# Nanobody interface with a pyruvate/ketoisovalerate oxidoreductase domain

The starting design was a 123-residue nanobody (VHH) directed at a bacterial pyruvate/ketoisovalerate oxidoreductase catalytic domain-containing protein. All structures and binding outcomes described here came from computational prediction, and none was measured.

Target sequence: MIEIKFKGRGGQGAVIASEILGRAFFLEGKYPQSFSIFGNERRGAPVFGFLRVDNEPILLKCQIKHPDHLIILDLSLTHEQEIFKELKPDGLILINSSKEMNSFANLKRFKIGLIDAGAIARSAGLGDTFNTAMLGAYVRLTHLVRMDTLIDAVRTMVPARVEENVRAVREAYEQTKVYEIEG

Starting nanobody: QVQLVESGGGLVQAGGSLRLSCAASGALSDFYTMTWFRQAPGKEREFVAAVNKSGSFTTYLPSVKGRFTISRDNAKNTVYLQMSSLKPEDTAVYYCGGIRLGSSSSPGGPGYWGQGTQVTVSS

Folding the sequences together gives this model.
């Protein structure tokens, strides 16, 4: 079983992103379970998307407390101390940020992916709609679902700007930075 | 430097089986995801299979699902691809790849690659 948590704010599409990724896993014959937690529907309120994926049907109904993968759409929701408590040991974290990779050096025990998904979304003609770009970065970081399958899920599930979303997904896959350990 | 070395390729008749091995020169547990890719002459490199760090989660190319099994043995620093019911279209160079903790990945795949092993399936 793989447990995934998306952390975003209202309007960033964390829930939709979790559902698209769940669809991609489903298309590969896996058993996804997605759910969300809303604090408030207001812009800027915390929004959490959750995805469980297994080789067999999932009977669990509890919250994900210790995910295998953290996907951070909004860095303002994240303190390093909370990551060490929340993320499983040797877990994976994908961060949407324009900061340099060395800003995250304290997280080196984890697999770190870094992407400026906002810049990619703007370049693709999506304005501030960067949630699908985060999924391209996730596939680059994990390879646990195929890019062709992810793109099929994106084409089916995004409400508008289908080709722009596909471009953003492909570009994010190519541009995702993985933290490099020196020596 | 960590190196990945594939072995077990060869010539096999259609319907036959092969087991590919990928030996890591360092700790395989440092690799988050291990993969197999293949490249046939005149074609782009194609994803075949992936396995997560624990070995509990696998992904397959649809055309090989049910015929190929990826596994990893972290204690032996080895990744396997068990291939059965082989078809002429499975003919390719097979590459082991890995996504290592804290290493850069190259575009289009893992940051670490072996040199490949040839698999040839005759009709």
């Amino acid at each position: 079983m793989i447990e995934i948590k998306f952390k975003g704010r209202g309007g960033q599409g964390a829930v939709i992103a979790s559902e698209i990724l769940g669809r991609a896993f489903f298309l590969e014959g896996k058993y996804p379970q997605s759910f969300s937690i809303f604090g408030n529907e207001r812009r800027g309120a915390p929004v959490f998307g959750f995805l469980r994926v297994d080789n067999e049907p999932i009977l669990l109904k509890c919250q994900i407390k210790h995910p295998d993968h953290l996907i951070i759409l909004d860095l303002s929701l994240t303190h390093e101390q909370e990551i060490f408590k929340e993320l499983k040991p040797d877990g994976l974290i994908l961060i949407n940020s324009s900061k340099e990779m060395n800003s995250f050096a304290n997280l080196k025990r984890f697999k770190i992916g870094l992407i400026d998904a906002g810049a990619i979304a703007r370049s693709a003609g999506l304005g501030d709609t960067f949630n699908t770009a985060m999924l391209g970065a996730y596939v680059r970081l994990t390879h646990l679902v195929r890019m062709d399958t992810l793109i099929d899920a994106v084409r089916t599930m995004v409400p508008a700007r289908v080709e722009e979303n596909v471009r953003a997904v492909r570009e994010a896959y190519e541009q995702t930075k993985v933290y490099e350990i020196e020596g | 430097q960590v190196q990945l070395v594939e072995s077990g390729g060869g010539l096999v008749q259609a319907g036959g089986s092969l087991r590919l091995s990928c030996a890591a020169s360092g700790a395989l547990s440092d690799f988050y995801t291990m993969t197999w890719f293949r490249q046939a002459p005149g074609k782009e490199r194609e994803f075949v299979a992936a396995v997560n760090k624990s070995g509990s989660f696998t992904t397959y190319l649809p055309s090989v699902k049910g015929r190929f099994t990826i596994s990893r043995d972290n204690a032996k620093n080895t990744v396997y691809l068990q291939m059965s019911s082989l078809k002429p279209e499975d003919t390719a160079v097979y590459y082991c790849g890995g996504i290592r903790l804290g290493s850069s990945s190259s575009p289009g795949g893992p940051g670490y690659w072996g040199q490949g092993t040839q698999v040839t399936v005759s009709s």

Residues are numbered sequentially along each chain, without an antibody numbering scheme. In CDR1, Y32 hydrogen-bonded to target H69 and T33 to the backbone of target T142. In CDR2, K53 formed a salt bridge with target D90, F57 lay among target I2, F25, K30, V53 and L144, and T59 bonded to the target backbone at L144. In CDR3, I99 rested against target L141 and H143, L101 met target K111, and G102 paired with the target backbone at I181. Framework residues F47 and P62 leaned on target R146.

Each variant was made from, and compared with, the parent sequence, meaning the best design up to that point. All substitutions were in the nanobody.

## The edges of the contact surface

With N52->T/P107->S, predicted affinity fell sharply. N52 in CDR2 had only grazed target I2 and L144, and P107 in CDR3 had grazed target E174. The variant could not be placed reliably on the target. Such light contacts did not explain the loss, though either residue may have supported the shape of its loop.

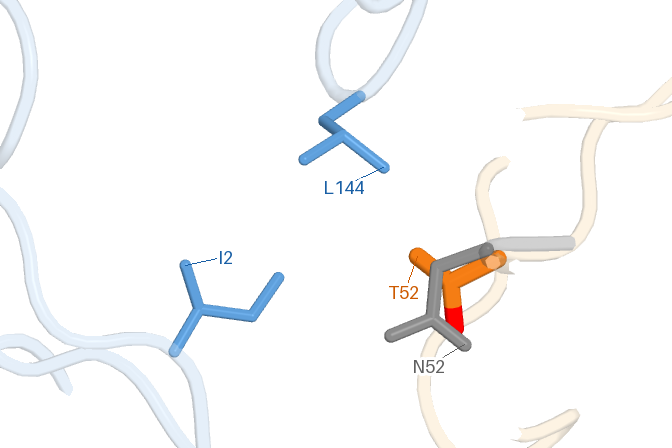
N52->T beside target I2 and L144, with the old side chain in gray, the new one in orange and target residues in blue. Each close-up shows one of several predicted models, with close polar atoms joined by dashes; some don't hold up in repeat predictions, and the text doesn't count them.

G111->D was strongly disfavored by the calculation. This CDR3 glycine had made no consistent target contact, yet the aspartate left the model without a dependable binding orientation. Glycine permits backbone angles that other residues resist, so the loop may have needed that freedom.

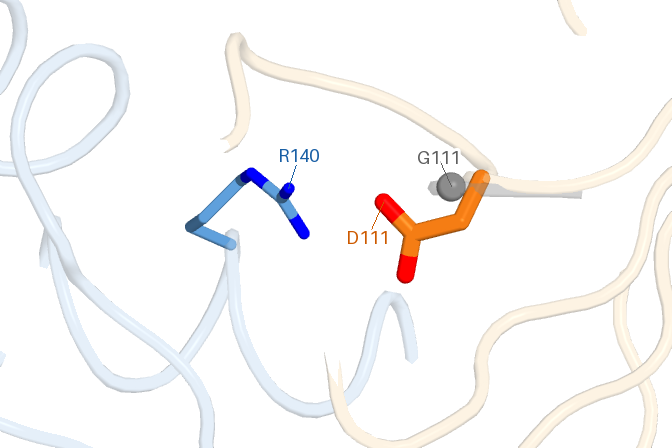
G111->D shown with target R140.

## CDR1 and CDR3 around target K111, L141 and H143

T35->N/L101->F raised predicted affinity by a large margin and became the parent sequence. Position 35 in CDR1 touched target H143 both before and after. In CDR3, leucine 101 had reached only target K111, whereas phenylalanine also met I112, L141 and V178, and nanobody I99 gained contact with target V178. The larger ring plausibly filled a hydrophobic recess, although this pair alone could not assign the credit.

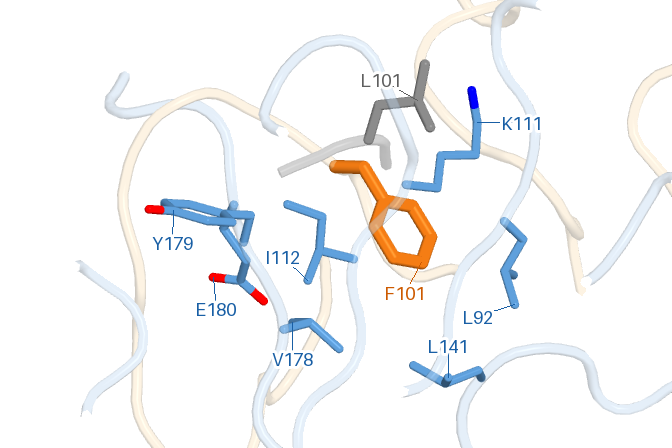
L101->F among target L92, K111, I112, L141 and V178 to E180.

## CDR2 and the CDR3 loop

Predicted affinity dropped steeply for F57->Y/S106->H. Tyrosine 57 in CDR2 kept most of the phenylalanine's neighbors and bonded to the backbone of target L144, but lost target D54. In CDR3, S106 had brushed target V178 and E180, while histidine found no lasting partner. A hydroxyl may have been awkward in the largely nonpolar site around position 57, but the two effects were not separated.

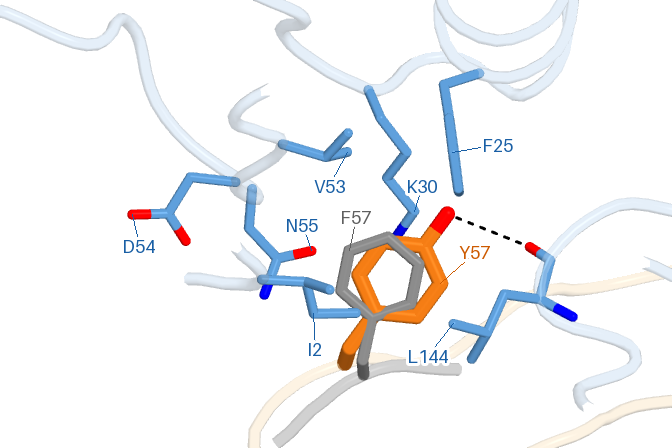
F57->Y with target I2, F25, K30, V53, D54, N55 and L144.

G102->N/S106->H left predicted affinity essentially unchanged, and the parent sequence was kept. Asparagine preserved the backbone hydrogen bond that CDR3 position 102 now made with target Y179, and added contact with target I181. H106 only skimmed target E180. A backbone bond needs no particular side chain, which may explain the tolerance. The result also pointed toward Y57 as the main liability in the preceding variant.

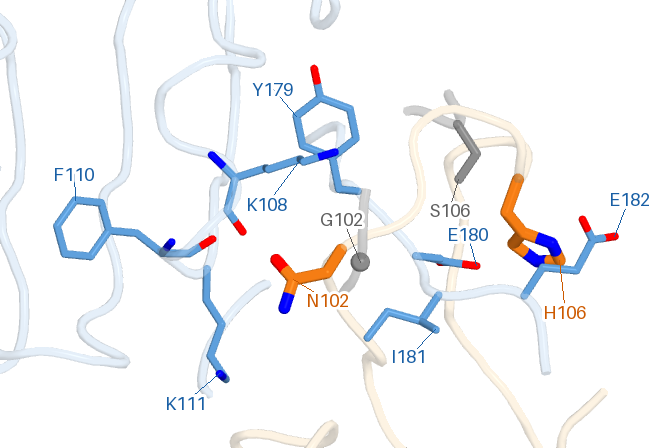
G102->N/S106->H near target K111 and Y179 to E182.

The calculation heavily disfavored T59->R/S106->Y. Arginine 59 in CDR2 retained the threonine's contacts with target L144 and V145, adding a salt bridge to E28 and a bond to the H143 backbone. Y106 made no stable contact. Meanwhile, nanobody Y32 lost target K111 and T142, and nanobody N35 lost target H143, despite gains at nanobody K53 and I99. The bulkier residues may have shifted CDR1 at a cost the new polar bonds could not repay.

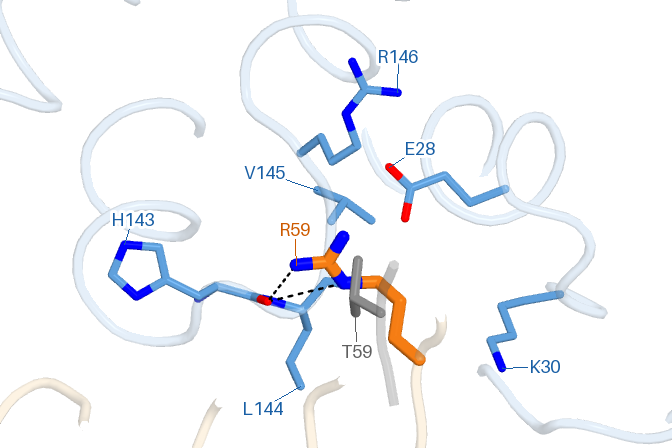
T59->R with target E28, K30 and H143 to R146.

## CDR3 along target R140 and the C-terminal segment

R100->Q lowered predicted affinity. The arginine had lain against target I181, whereas glutamine only just reached target V178. Arginine's long aliphatic stem probably covered the isoleucine better, and its charge may have suited a segment containing target E180 and E182.

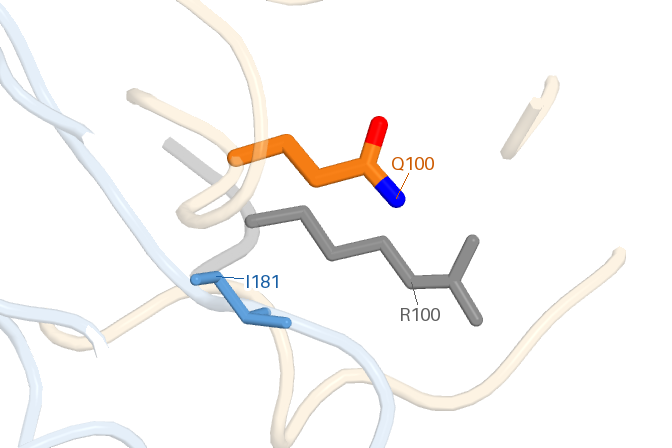
R100->Q beside target I181.

A large fall in predicted affinity followed P107->F/G111->L. Phenylalanine made fuller contact with target K177 than proline had, while position 111 exchanged a faint touch on target E180 for faint ones on R140 and H143. These contacts did not account for the fall. As with the earlier substitutions at these positions, removing proline or glycine may have disturbed the CDR3 conformation.

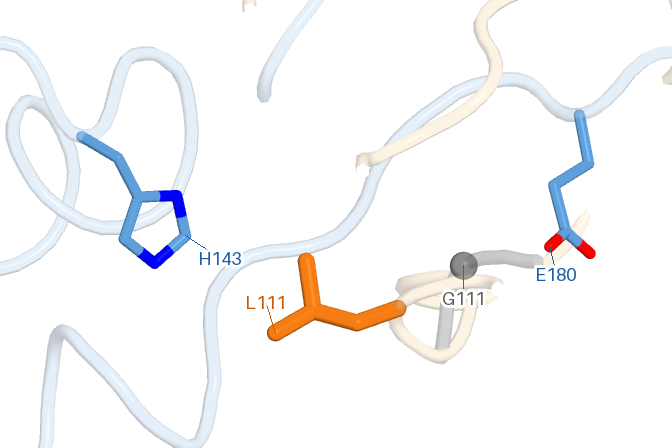
G111->L with target H143 and E180.

I99->Y/P110->V was also disfavored by a wide margin. Nanobody I99 had sat against target R140 and V178, with P110 at the fringe of R140, and no trustworthy complex emerged for the variant. Tyrosine may have been too large for the isoleucine's space, but a loop change caused by valine could not be excluded.

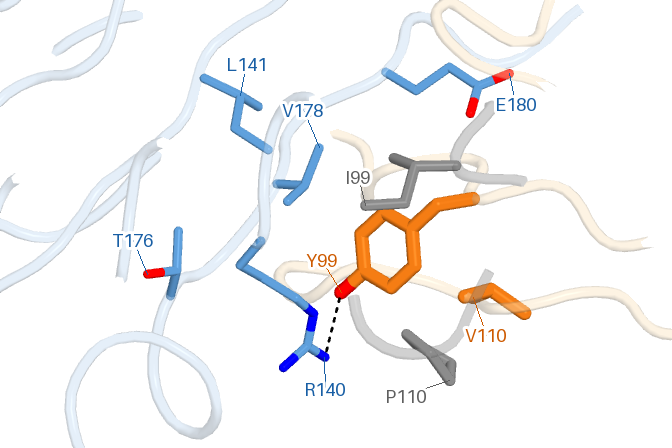
I99->Y/P110->V with target R140, L141, T176, V178 and E180.

For P110->T, predicted affinity held about level, and the parent sequence stayed. Threonine kept the marginal contact with target R140 and added a similar one with E180. Proline thus seemed dispensable here, and since threonine resembles valine in shape, Y99 became the likelier cause of the previous loss.

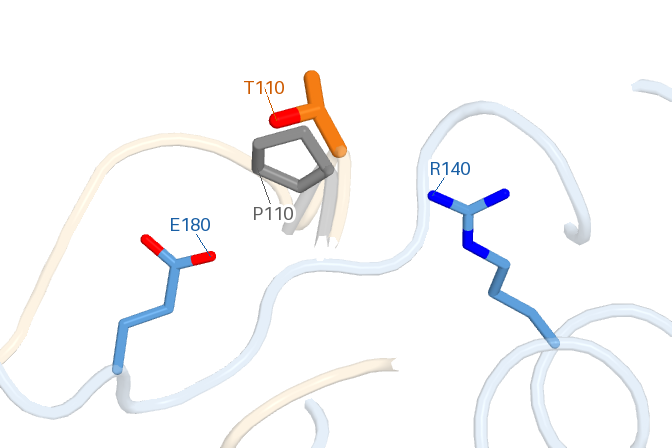
P110->T near target R140 and E180.

## CDR1 beside target H69 and K111

Predicted affinity rose with Y32->E, which was carried forward as the parent sequence. Glutamate kept the tyrosine's hydrogen bond to target H69 and its contacts with L92 and K111, gave up T142, and formed a salt bridge with K111. Nanobody T33 also gained target L144, framework F37 gained target H143, and nanobody K53 bonded to the backbone of target D90. An acidic group likely suited this spot because it complemented the target lysine, which also lay near the nanobody's own positive K53.

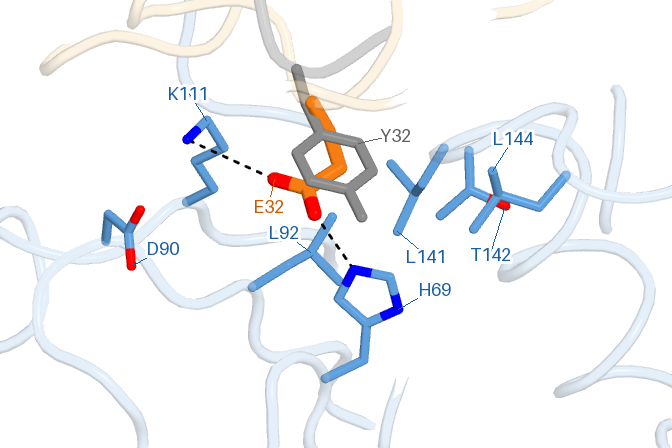
Y32->E among target H69, D90, L92, K111, L141, T142 and L144.

E32->Y/S56->Q reduced predicted affinity. Tyrosine still bonded to target H69 and touched T142 and L144, but the K111 salt bridge and L92 contact disappeared, along with the gains at nanobody T33, F37 and K53. Position 56 in CDR2 bonded through its backbone to target N55 with either side chain. New CDR3 contacts with target E174 and K177 evidently did not compensate. Given the preceding variant, losing the glutamate was the probable cause.

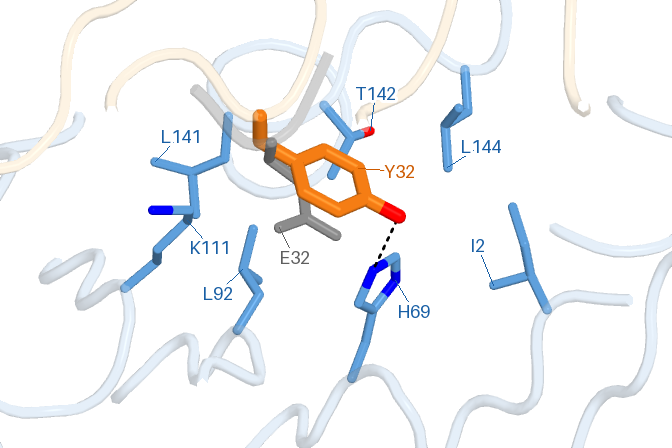
E32->Y with target H69, L92, K111, T142 and L144 and their neighbors.

## The aromatic contacts of CDR2 and CDR3

F101->L cut predicted affinity substantially. Leucine at this CDR3 position still met target L92 and K111 but no longer reached I112, L141 or V178, and framework F37 lost target H143. Because N35 remained, this variant isolated the value of the phenylalanine and supported the idea that the recess needed a large hydrophobic group.

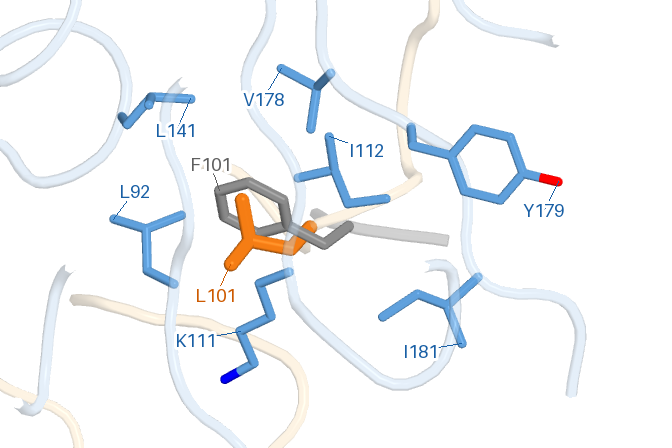
F101->L among target L92, K111, I112, L141, V178, Y179 and I181.

On its own, F57->Y was disfavored by the calculation. The CDR2 tyrosine again lost target D54 and bonded to the backbone of target L144. This time nanobody T59 gave up its own bond to that backbone and bonded to target E28. The added hydroxyl apparently brought no net benefit, and may have unsettled a site already well fitted by the plain ring.

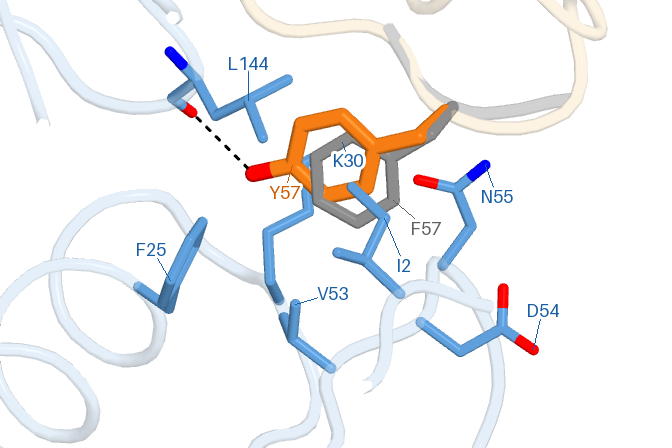
F57->Y with target I2, F25, K30, V53, D54, N55 and L144.

With F101->V, predicted affinity fell a long way. Of the phenylalanine's target partners, valine retained only K111. Nanobody E32 also lost its salt bridge to that lysine, and F37 lost target H143. Like leucine, valine was probably too small to fill the recess, and the effect appeared to spread across the interface.

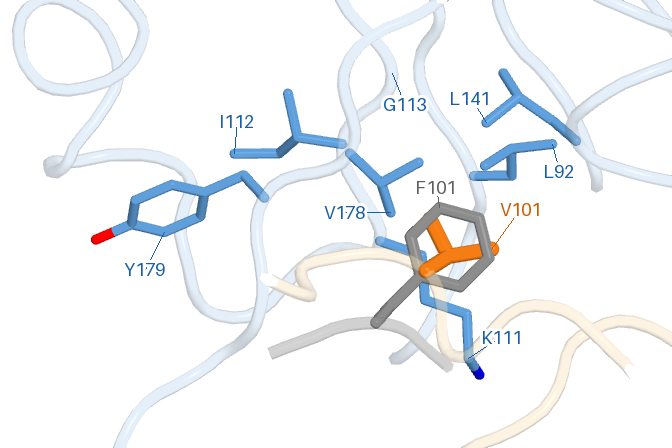
F101->V with target L92, K111 to G113, L141, V178 and Y179.

## The serine stretch of CDR3

S105->T/S106->D made no appreciable difference to predicted affinity and was not adopted. The serines had touched target M101 and E180, respectively. Threonine only glanced off target V178, and aspartate had no persistent partner. These contacts therefore seemed to contribute little.

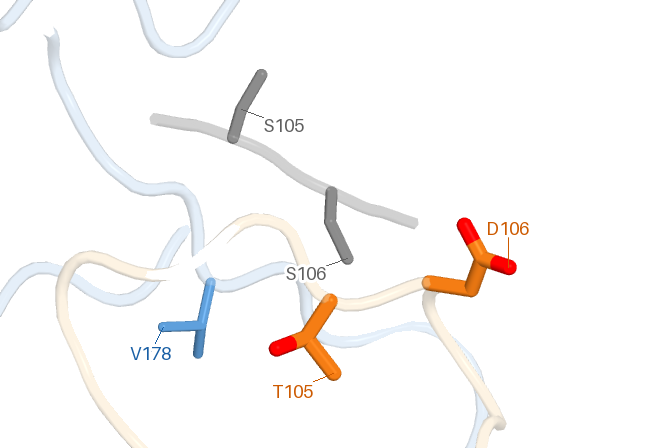
S105->T/S106->D near target V178, with the old binder laid onto the new pose.

## The overall interface

The best design carried Y32->E/T35->N/L101->F. Its predicted affinity was far above that of the starting design, and its interface was modelled with confidence.

Final nanobody: QVQLVESGGGLVQAGGSLRLSCAASGALSDFETMNWFRQAPGKEREFVAAVNKSGSFTTYLPSVKGRFTISRDNAKNTVYLQMSSLKPEDTAVYYCGGIRFGSSSSPGGPGYWGQGTQVTVSS

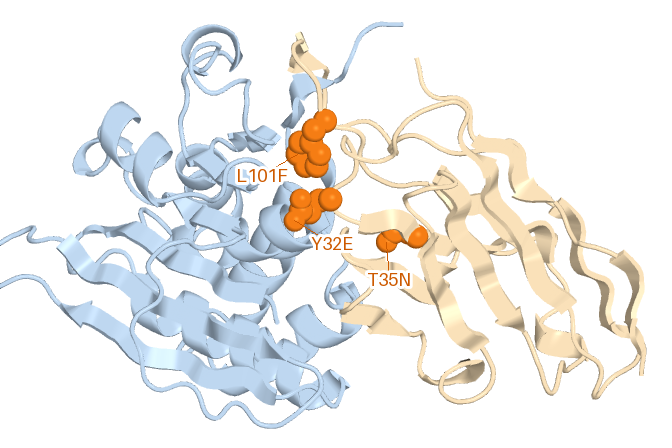
The whole final complex, with the target in pale blue, the nanobody in pale orange and side chains that differ from the start as orange spheres.

The predictions favored an interface anchored by phenylalanines: nanobody F101 against target L92, K111, I112, L141 and V178, and nanobody F57 against target I2, F25, V53 and L144. They also favored glutamate at nanobody position 32, where it could engage target H69 and K111, and arginine at position 100, alongside target I181. Nanobody I99, T59 and the K53 salt bridge to target D90 supported this arrangement, though none was tested alone. N35 had no demonstrated benefit of its own.

The calculation argued against smaller aliphatic residues at nanobody position 101, tyrosine at 57 and replacement of G111. Changes to nanobody N52 or P107 and bulky residues at 59 or 99 also warranted caution, although they appeared only in pairs. Nanobody positions 102, 105, 106 and 110 accepted some substitutions without gain. Overall, the predictions favored filling the target's hydrophobic sites and complementing its K111, while extra hydrogen bonds or salt bridges elsewhere did not ensure an improvement.